The target is a 2Fe-2S iron-sulfur cluster binding domain-containing protein from Bacteroidota.

Target sequence: MKSEEVVKDAVVTIIIDDDEFEYVHHDIKENIVDAAQEEDIDAPFSCMSGVCSSCRAKLLEGKVVMDQTHSLTEEEIEEGFILTCQARPAAKKIVISFDEL

Starting nanobody binder, numbered sequentially: QVQLVESGGGVVQPGRSLRLSCAASGSDFPLGHEGWYRQAPGKQRELVASIIIRRGTTNYADSVKGRFTISRDNSKNTMYLQMNSLKPEDTAVYYCYAVFIDRDDDGDIEIAMYWGQGTQVTVSS

Here is the predicted structure of the unmutated complex.
């Protein structure tokens, strides 16, 4: 069951332009981008329509669950790219990077 | 639960070779890609080599090109890093990693990145 795999209070590290930002992901129903915004982390996103890949990041540690991956190719998924606007933590520690384009 | 076990590290003289192994256990999920990072004291962790499993595509850091070769034995679920012409600058803890992808019946995708515990490689006279 999907909700059983999502982890409450995951510690999420976001790497943007070589800077690291850390927050605790309290709400298991929230995606990473929305949760980061609530913590005043200015993560890149412009995917208002859900069809672009501006929320794309690379998973460097941990596990996430995603509902939709339409703007990722199969090759990108195999390389560890995620859509942070569709992703929720599934491990207690998550590291993602927006610098791995 | 997936476990990655590195082996093959050690202390060697400059110019010698080592082969690192990374055996994956506890997993039957589709493997997307895997590789090696290293971290020397006081330095940032850096990617050394990677391989995309389906395509066989390899990537190497410029500092190891021509000296290191990544390969995989799919029948043993084991990845190797052949390190030739070792230099003192190669001294580091080497970590293998693997990215796994699992799709459930609802169409959700779970992506997981696992790390080994690290194996020390020391190149000194």
């Amino acid at each position: 069951m999907k909700s059983e795999e999502v982890v409450k209070d995951a510690v999420v590290t976001i790497i943007i332009d070589d800077d690291e930002f850390e927050y605790v992901h309290h709400d298991i129903k929230e995606n990473i981008v929305d949760a980061a915004q609530e913590e005043d982390i200015d993560a890149p996103f412009s995917c208002m329509s859900g069809v672009c890949s501006s929320c794309r990041a690379k998973l460097l540690e941990g596990k996430v669950v995603m509902d939709q991956t339409h703007s990722l190719t199969e090759e990108e998924i195999e390389e560890g790219f995620i859509l942070t606007c569709q992703a929720r933590p599934a491990a207690k520690k998550i590291v993602i990077s927006f610098d791995e384009l | 639960q997936v476990q990655l076990v590195e082996s093959g590290g050690g202390v060697v003289q400059p110019g010698r070779s080592l082969r690192l192994s990374c055996a994956a256990s506890g997993s039957d999920f589709p493997l997307g890609h895997e590789g090696w990072y290293r971290q020397a004291p006081g330095k940032q962790r850096e990617l050394v080599a990677s391989i995309i499993i389906r395509r066989g595509t390899t990537n190497y850091a410029d500092s190891v090109k021509g000296r290191f070769t990544i390969s995989r034995d799919n029948s043993k679920n084991t990845m190797y890093l052949q390190m030739n012409s070792l230099k003192p600058e190669d001294t580091a803890v080497y970590y293998c990693y693997a990215v796994f992808i699992d799709r459930d019946d609802d169409g959700d995708i779970e992506i997981a990145m696992y790390w080994g515990q690290g194996t020390q490689v020391t190149v000194s006279s």

All structures and effects on binding described here are computed predictions, not measurements.

## Variant 1: position 108

Were the binder to take on D108->N, the predicted result would be essentially no change in binding. In CDR3, D108 lies near the target's D67, another negative charge. Asparagine removes that pairing and only grazes target M66 and D67, so the repulsion apparently costs little. The template, meaning the best design so far, remains the starting sequence.

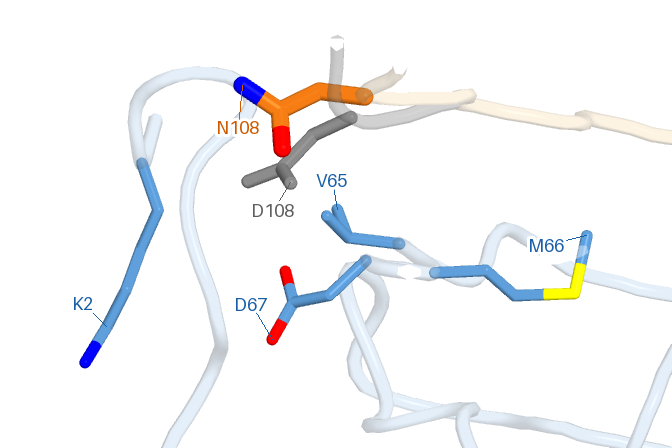
D108->N, with the old side chain gray, the new one orange, and target K2, V65, M66 and D67 blue. These views use one predicted model apiece and draw its polar contacts as dashes; the text counts only contacts that most of the models share.

## Variant 2: position 55

The predicted change in binding for R55->D is negligible. The CDR2 arginine rests against target E75, whereas aspartate finds no lasting partner. Since even a charge reversal is tolerated, this contact seems dispensable.

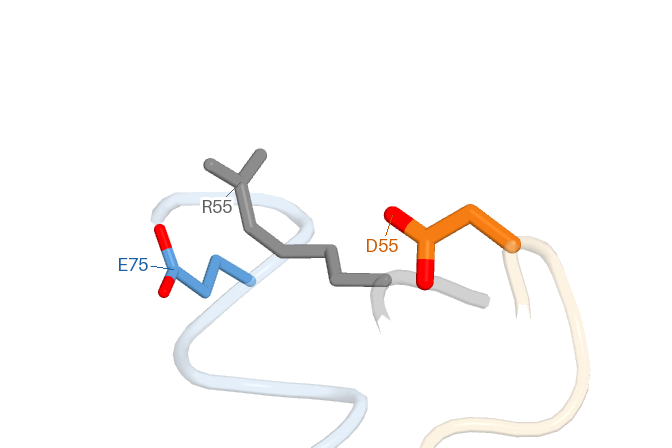
R55->D beside target E75.

## Variant 3: positions 54 and 110

Assessed with R54->K/E110->D, the binder is predicted to perform like the template. In CDR2, lysine gives up the salt bridge between R54 and target E78. In CDR3, the shorter D110 loses contact with target V65 and the salt bridge to K63, but lies against M1 and K63 and escapes the like charge of E5. These effects may be small or may cancel.

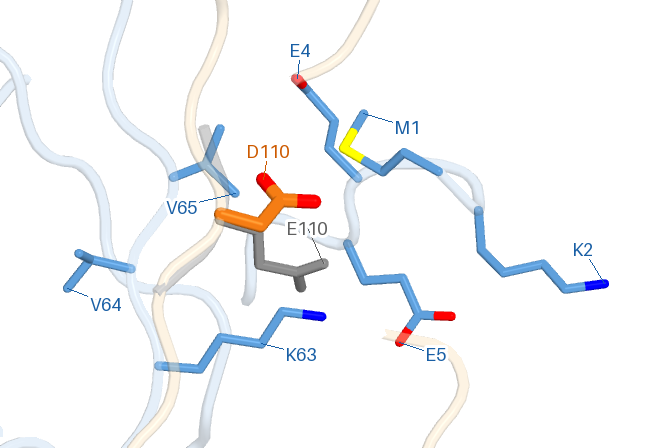
E110->D among target M1, E5, K63 and V65.

## Variant 4: position 32

Were the binder to adopt G32->F, the expected result would be weaker binding. Glycine and phenylalanine at this CDR1 position both merely brush target E78, so the contacts do not explain the loss. The loop may need the backbone freedom of glycine, which the template keeps.

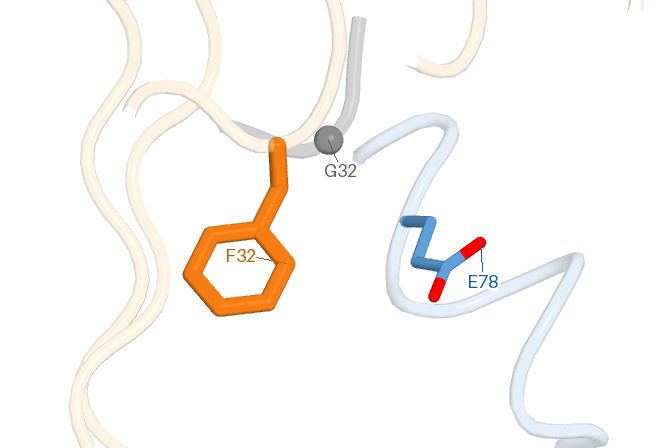
G32->F near target E78.

## Variant 5: positions 110 and 111

For E110->N/I111->W, the computed change in binding is a large decrease. In the template, E110 pairs with target K63, while I111 nestles against target L59, M66 and I77 and forms a backbone hydrogen bond with V64. The variant cannot be placed reliably on the target. Tryptophan may be too bulky for this site, although its effect is not separated from that of N110.

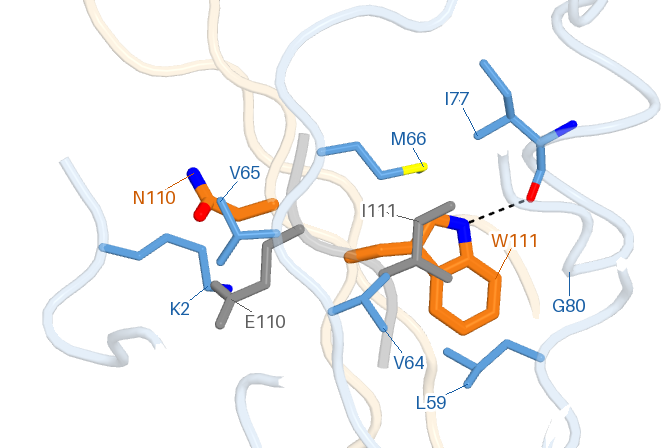
E110->N/I111->W with target L59, V64, V65, M66 and I77.

## Variant 6: positions 32 and 112

With G32->D/A112->N, the binder is predicted to fall far below the template. G32 originally skims target E78 and A112 lies against target K63, but no dependable bound arrangement emerges for the variant. An acid near E78 or a larger side chain within the bound stretch of CDR3 could each be responsible.

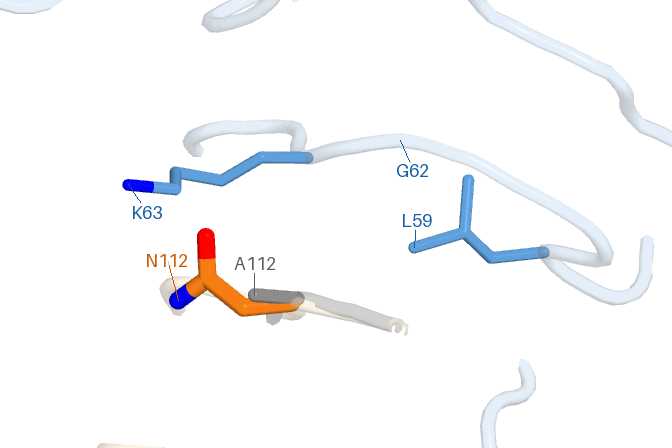
A112->N laid onto the template's pose, with target L59, G62 and K63.

## Variant 7: positions 33 and 112

Were the binder to carry H33->R/A112->N, the modelled result would be a loss of binding strength. In CDR1, H33 rests on target E79 and hydrogen-bonds to the backbone of E78 and E79. Arginine bonds backbone to backbone with E78 and forms a salt bridge to E79, but also approaches the target's positive K58. N112 preserves the contact with target K63. Repulsion may offset the new salt bridge, though asparagine could also account for the loss.

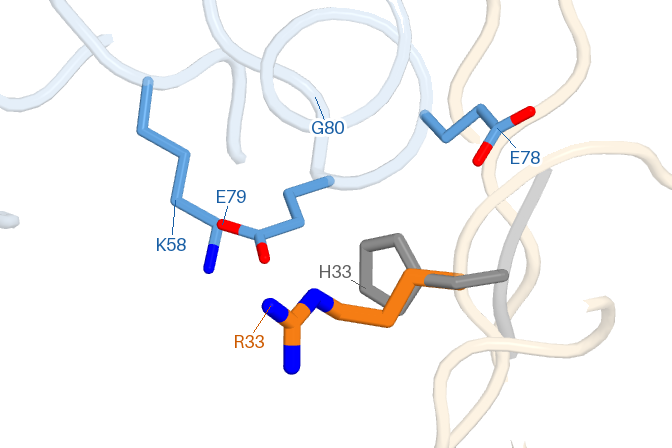
H33->R with target K58, E78, E79 and G80.

## Variant 8: positions 33 and 111

The predicted change for H33->T/I111->F is a decrease in binding. Threonine keeps a hydrogen bond to the backbone of target E78 but lets go of E79. F111 retains the backbone bond to target V64 while trading L59 for G80 and I82, and several other binder contacts shift. The ring may fit less well than isoleucine, but neither replacement is tested alone.

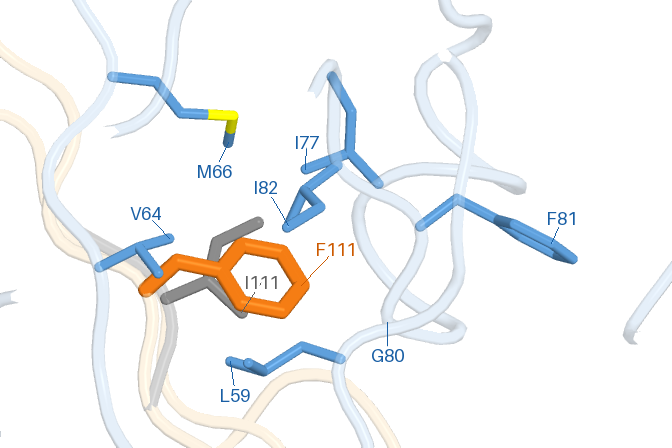
I111->F among target L59, V64, M66, I77, G80 and I82.

## Variant 9: positions 104 and 111

Assessed with D104->G/I111->E, the binder is expected to match the template, which stays unchanged. E111 keeps the backbone bond to target V64 and touches G80 in place of L59, M66 and I77. Binder position 104 only grazes target K2 before and after, while the binder's D102 gains a salt bridge to it. Either the hydrophobic contacts at 111 are dispensable or the new pairing compensates.

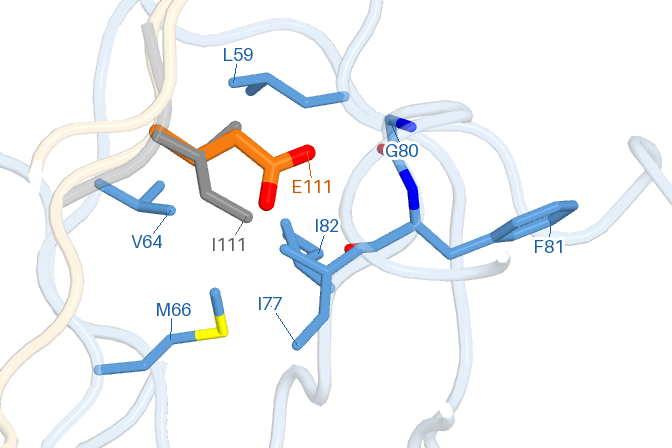
I111->E with target L59, V64, M66, I77 and G80.

## Variant 10: positions 32 and 111

Were the binder to take on G32->Q/I111->W, predicted binding would drop sharply. The replacements alter a glycine beside target E78 and the isoleucine seated on target L59, M66 and I77, and no credible complex results. Tryptophan is shared with variant 5, which again suggests crowding, but losing G32 may contribute.

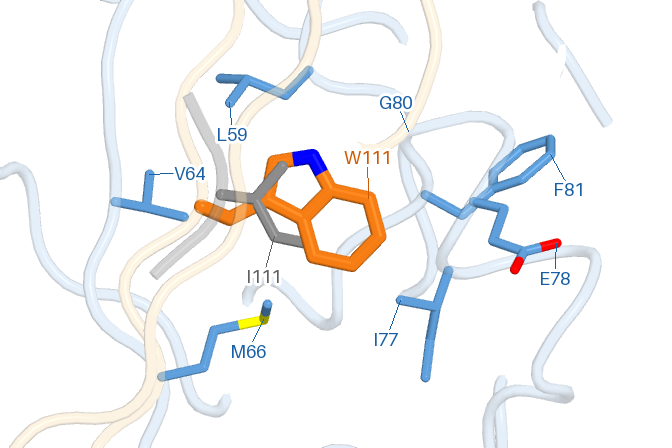
I111->W with target L59, V64, M66, I77 and E78.

## Variant 11: positions 55 and 111

For R55->Y/I111->Y, the computed change in binding is a decrease. Y55 only skims target E74, E75 and E78, where arginine leaned on E75. Y111 keeps target L59, M66 and the V64 bond, loses I77, and adds I82 and a hydrogen bond to the G80 backbone. Despite those additions, the outcome is consistent with a cost for aromatic bulk at 111.

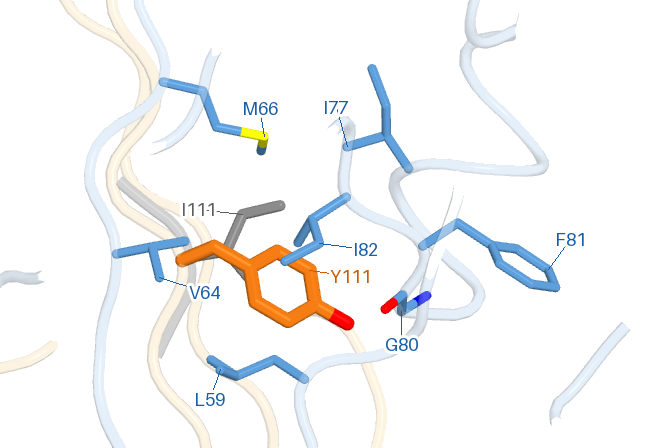
I111->Y among target L59, M66, I77, G80 and I82.

## Variant 12: position 103

With R103->K, the binder is predicted to perform much like the template. The CDR3 arginine forms a salt bridge with target E74, whereas lysine holds no persistent contact. That bridge seems to contribute little, as is common when water competes for surface charges.

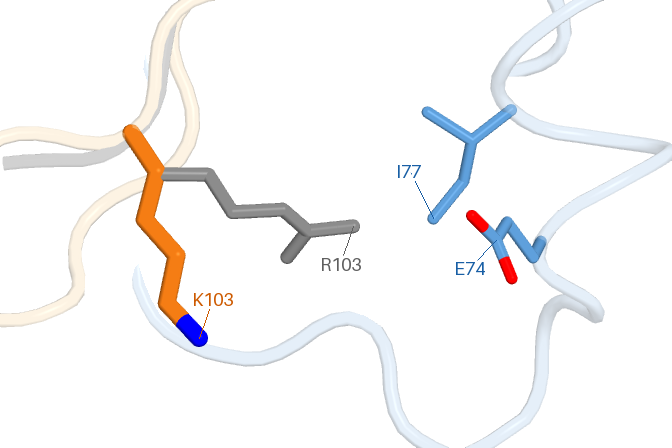
R103->K near target E74 and I77.

## Variant 13: position 33

Were the binder to adopt H33->L, the predicted result would be a large improvement in binding. Leucine still rests on target E79, but histidine's hydrogen bonds give way to a bond between the backbones of L33 and target E78. The binder's V99 also settles against target G80. Removing the imidazole ring may let CDR1 and CDR3 seat better at the end of the target helix. This variant becomes the template.

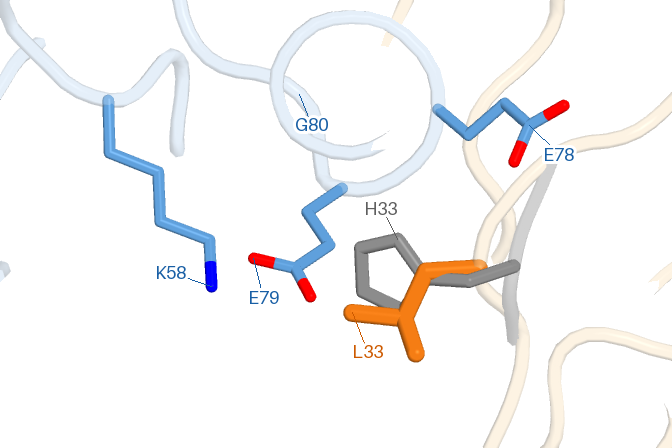
H33->L with target K58, E78, E79 and G80.

## Variant 14: position 29

The modelled change for F29->Y is a decrease in binding from the new template. Neither CDR1 side chain contacts the target steadily, yet L33 loses its backbone bond to target E78 and R55 leaves target E75. The added hydroxyl probably acts indirectly, by shifting the loop.

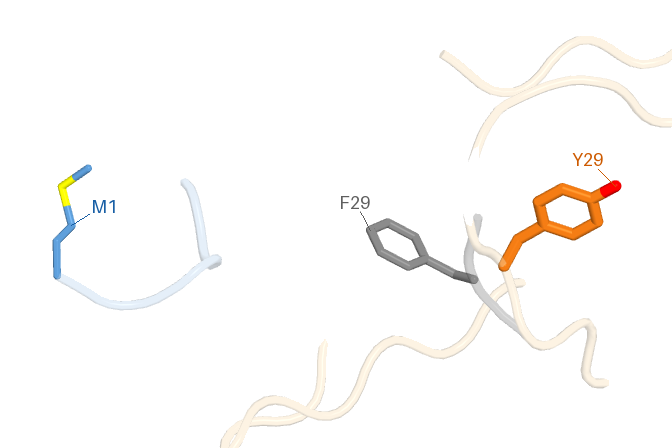
F29->Y with target M1.

## Variant 15: positions 110 and 113

Assessed with E110->F/M113->H, the binder is predicted to underperform the template by a wide margin. E110 had lain along target K63 and V65, while M113 covered target L59, L60 and E61 and bonded to the G62 backbone. The variant has no well-defined placement. A bulky ring at 110 or a polar one facing the leucines could disrupt this stretch.

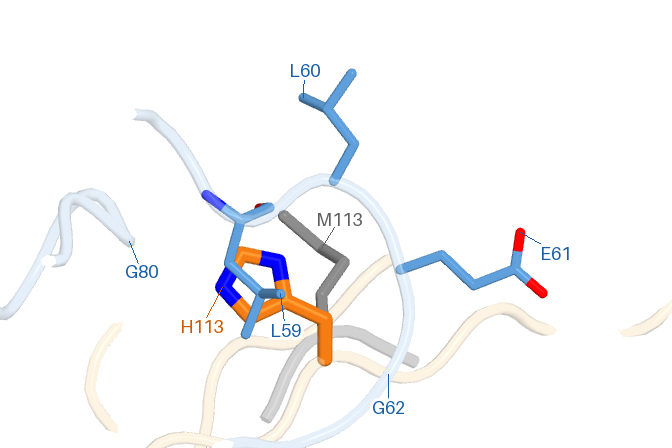
M113->H with target L59, L60, E61 and G62.

## Variant 16: position 33

Were the binder to carry L33->S, the expected result would be little change in binding. Serine hydrogen-bonds to the backbone of target E78 but loses E79. Meanwhile binder Y37 bonds to target K58, and binder I52 meets target E75 and E78 as R55 loses its E75 contact and E78 salt bridge. The gain in variant 13 may therefore owe more to removing histidine than to adding a hydrophobic group. The template keeps L33.

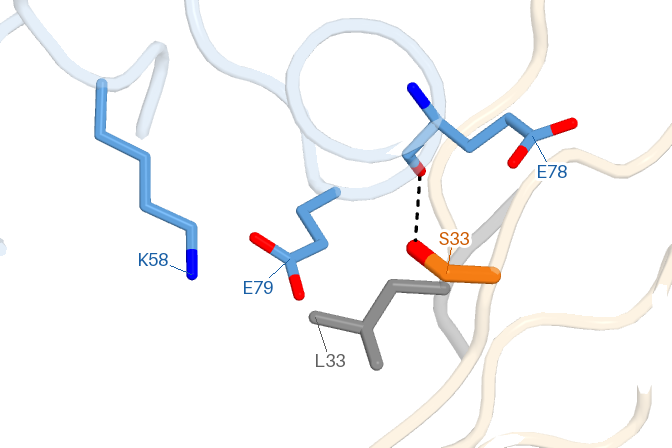
L33->S with target K58, E78 and E79.

## Variant 17: position 99

For V99->I, the predicted change in binding is a decrease. This CDR3 side chain moves from target G80 to E79, L33 loses its backbone bond to target E78, and I111 shifts from target M66 to G80. An extra methylene appears enough to disturb a close fit, and valine stays.

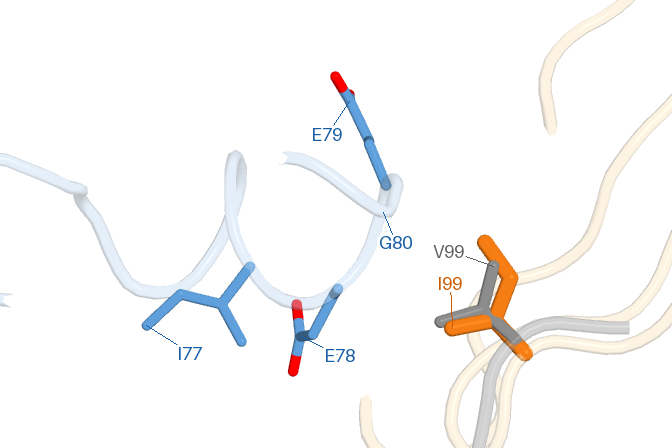
V99->I with target I77, E78, E79 and G80.

## Variant 18: positions 109 and 113

With I109->V/M113->L, the binder is predicted to outperform the template. V109 preserves the backbone bond to target M66 and the contact with T69. L113 keeps target L59, L60 and the G62 backbone bond, losing only E61. More compact aliphatic side chains may suit this stretch, but the contacts do not reveal which replacement helps. Both are carried forward.

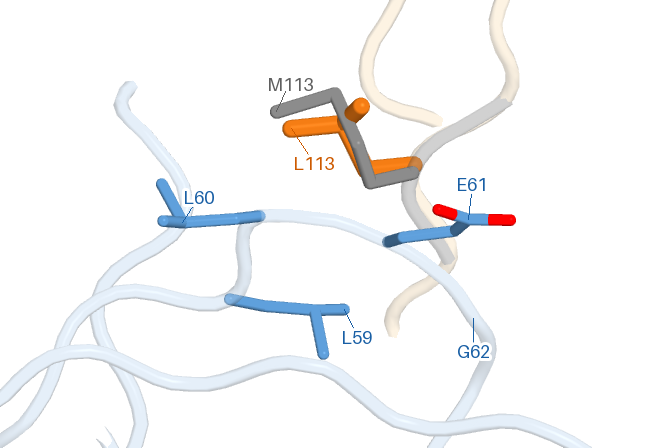
M113->L with target L59, L60, E61 and G62.

## The resulting design

The best design carries H33->L/I109->V/M113->L and is predicted, with a confidently modelled interface, to bind far better than the start.

Final sequence: QVQLVESGGGVVQPGRSLRLSCAASGSDFPLGLEGWYRQAPGKQRELVASIIIRRGTTNYADSVKGRFTISRDNSKNTMYLQMNSLKPEDTAVYYCYAVFIDRDDDGDVEIALYWGQGTQVTVSS

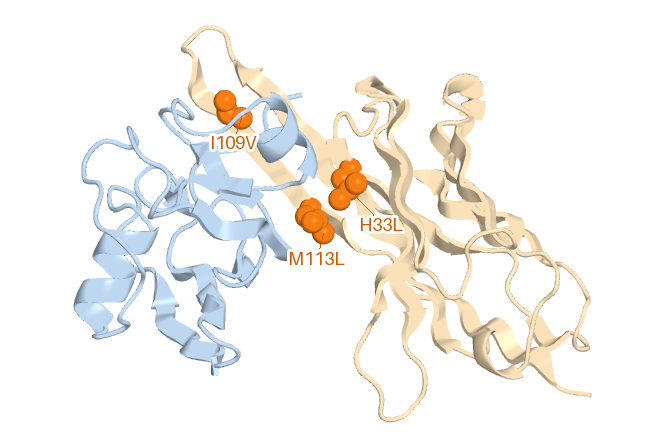
The final complex, with the target pale blue, the binder pale orange, and the side chains changed by H33->L/I109->V/M113->L as orange spheres.

The predictions favor a binder whose CDR3 runs along the target's strand, with positions 109, 111 and 113 bonding backbone to backbone with target M66, V64 and G62. Moderate aliphatic side chains suit this stretch: valine, isoleucine and leucine, respectively. Near target E78 to G80, they favor leucine or serine over histidine at binder position 33, together with F29, G32 and V99. Individual charged contacts from binder positions 54, 55, 103 and 108 appear to matter less.

The predictions disfavor added bulk at 29, 32 and 99. Aromatic rings at 111, asparagine at 112 and the F110/H113 combination are also best avoided, although that evidence comes only from paired replacements.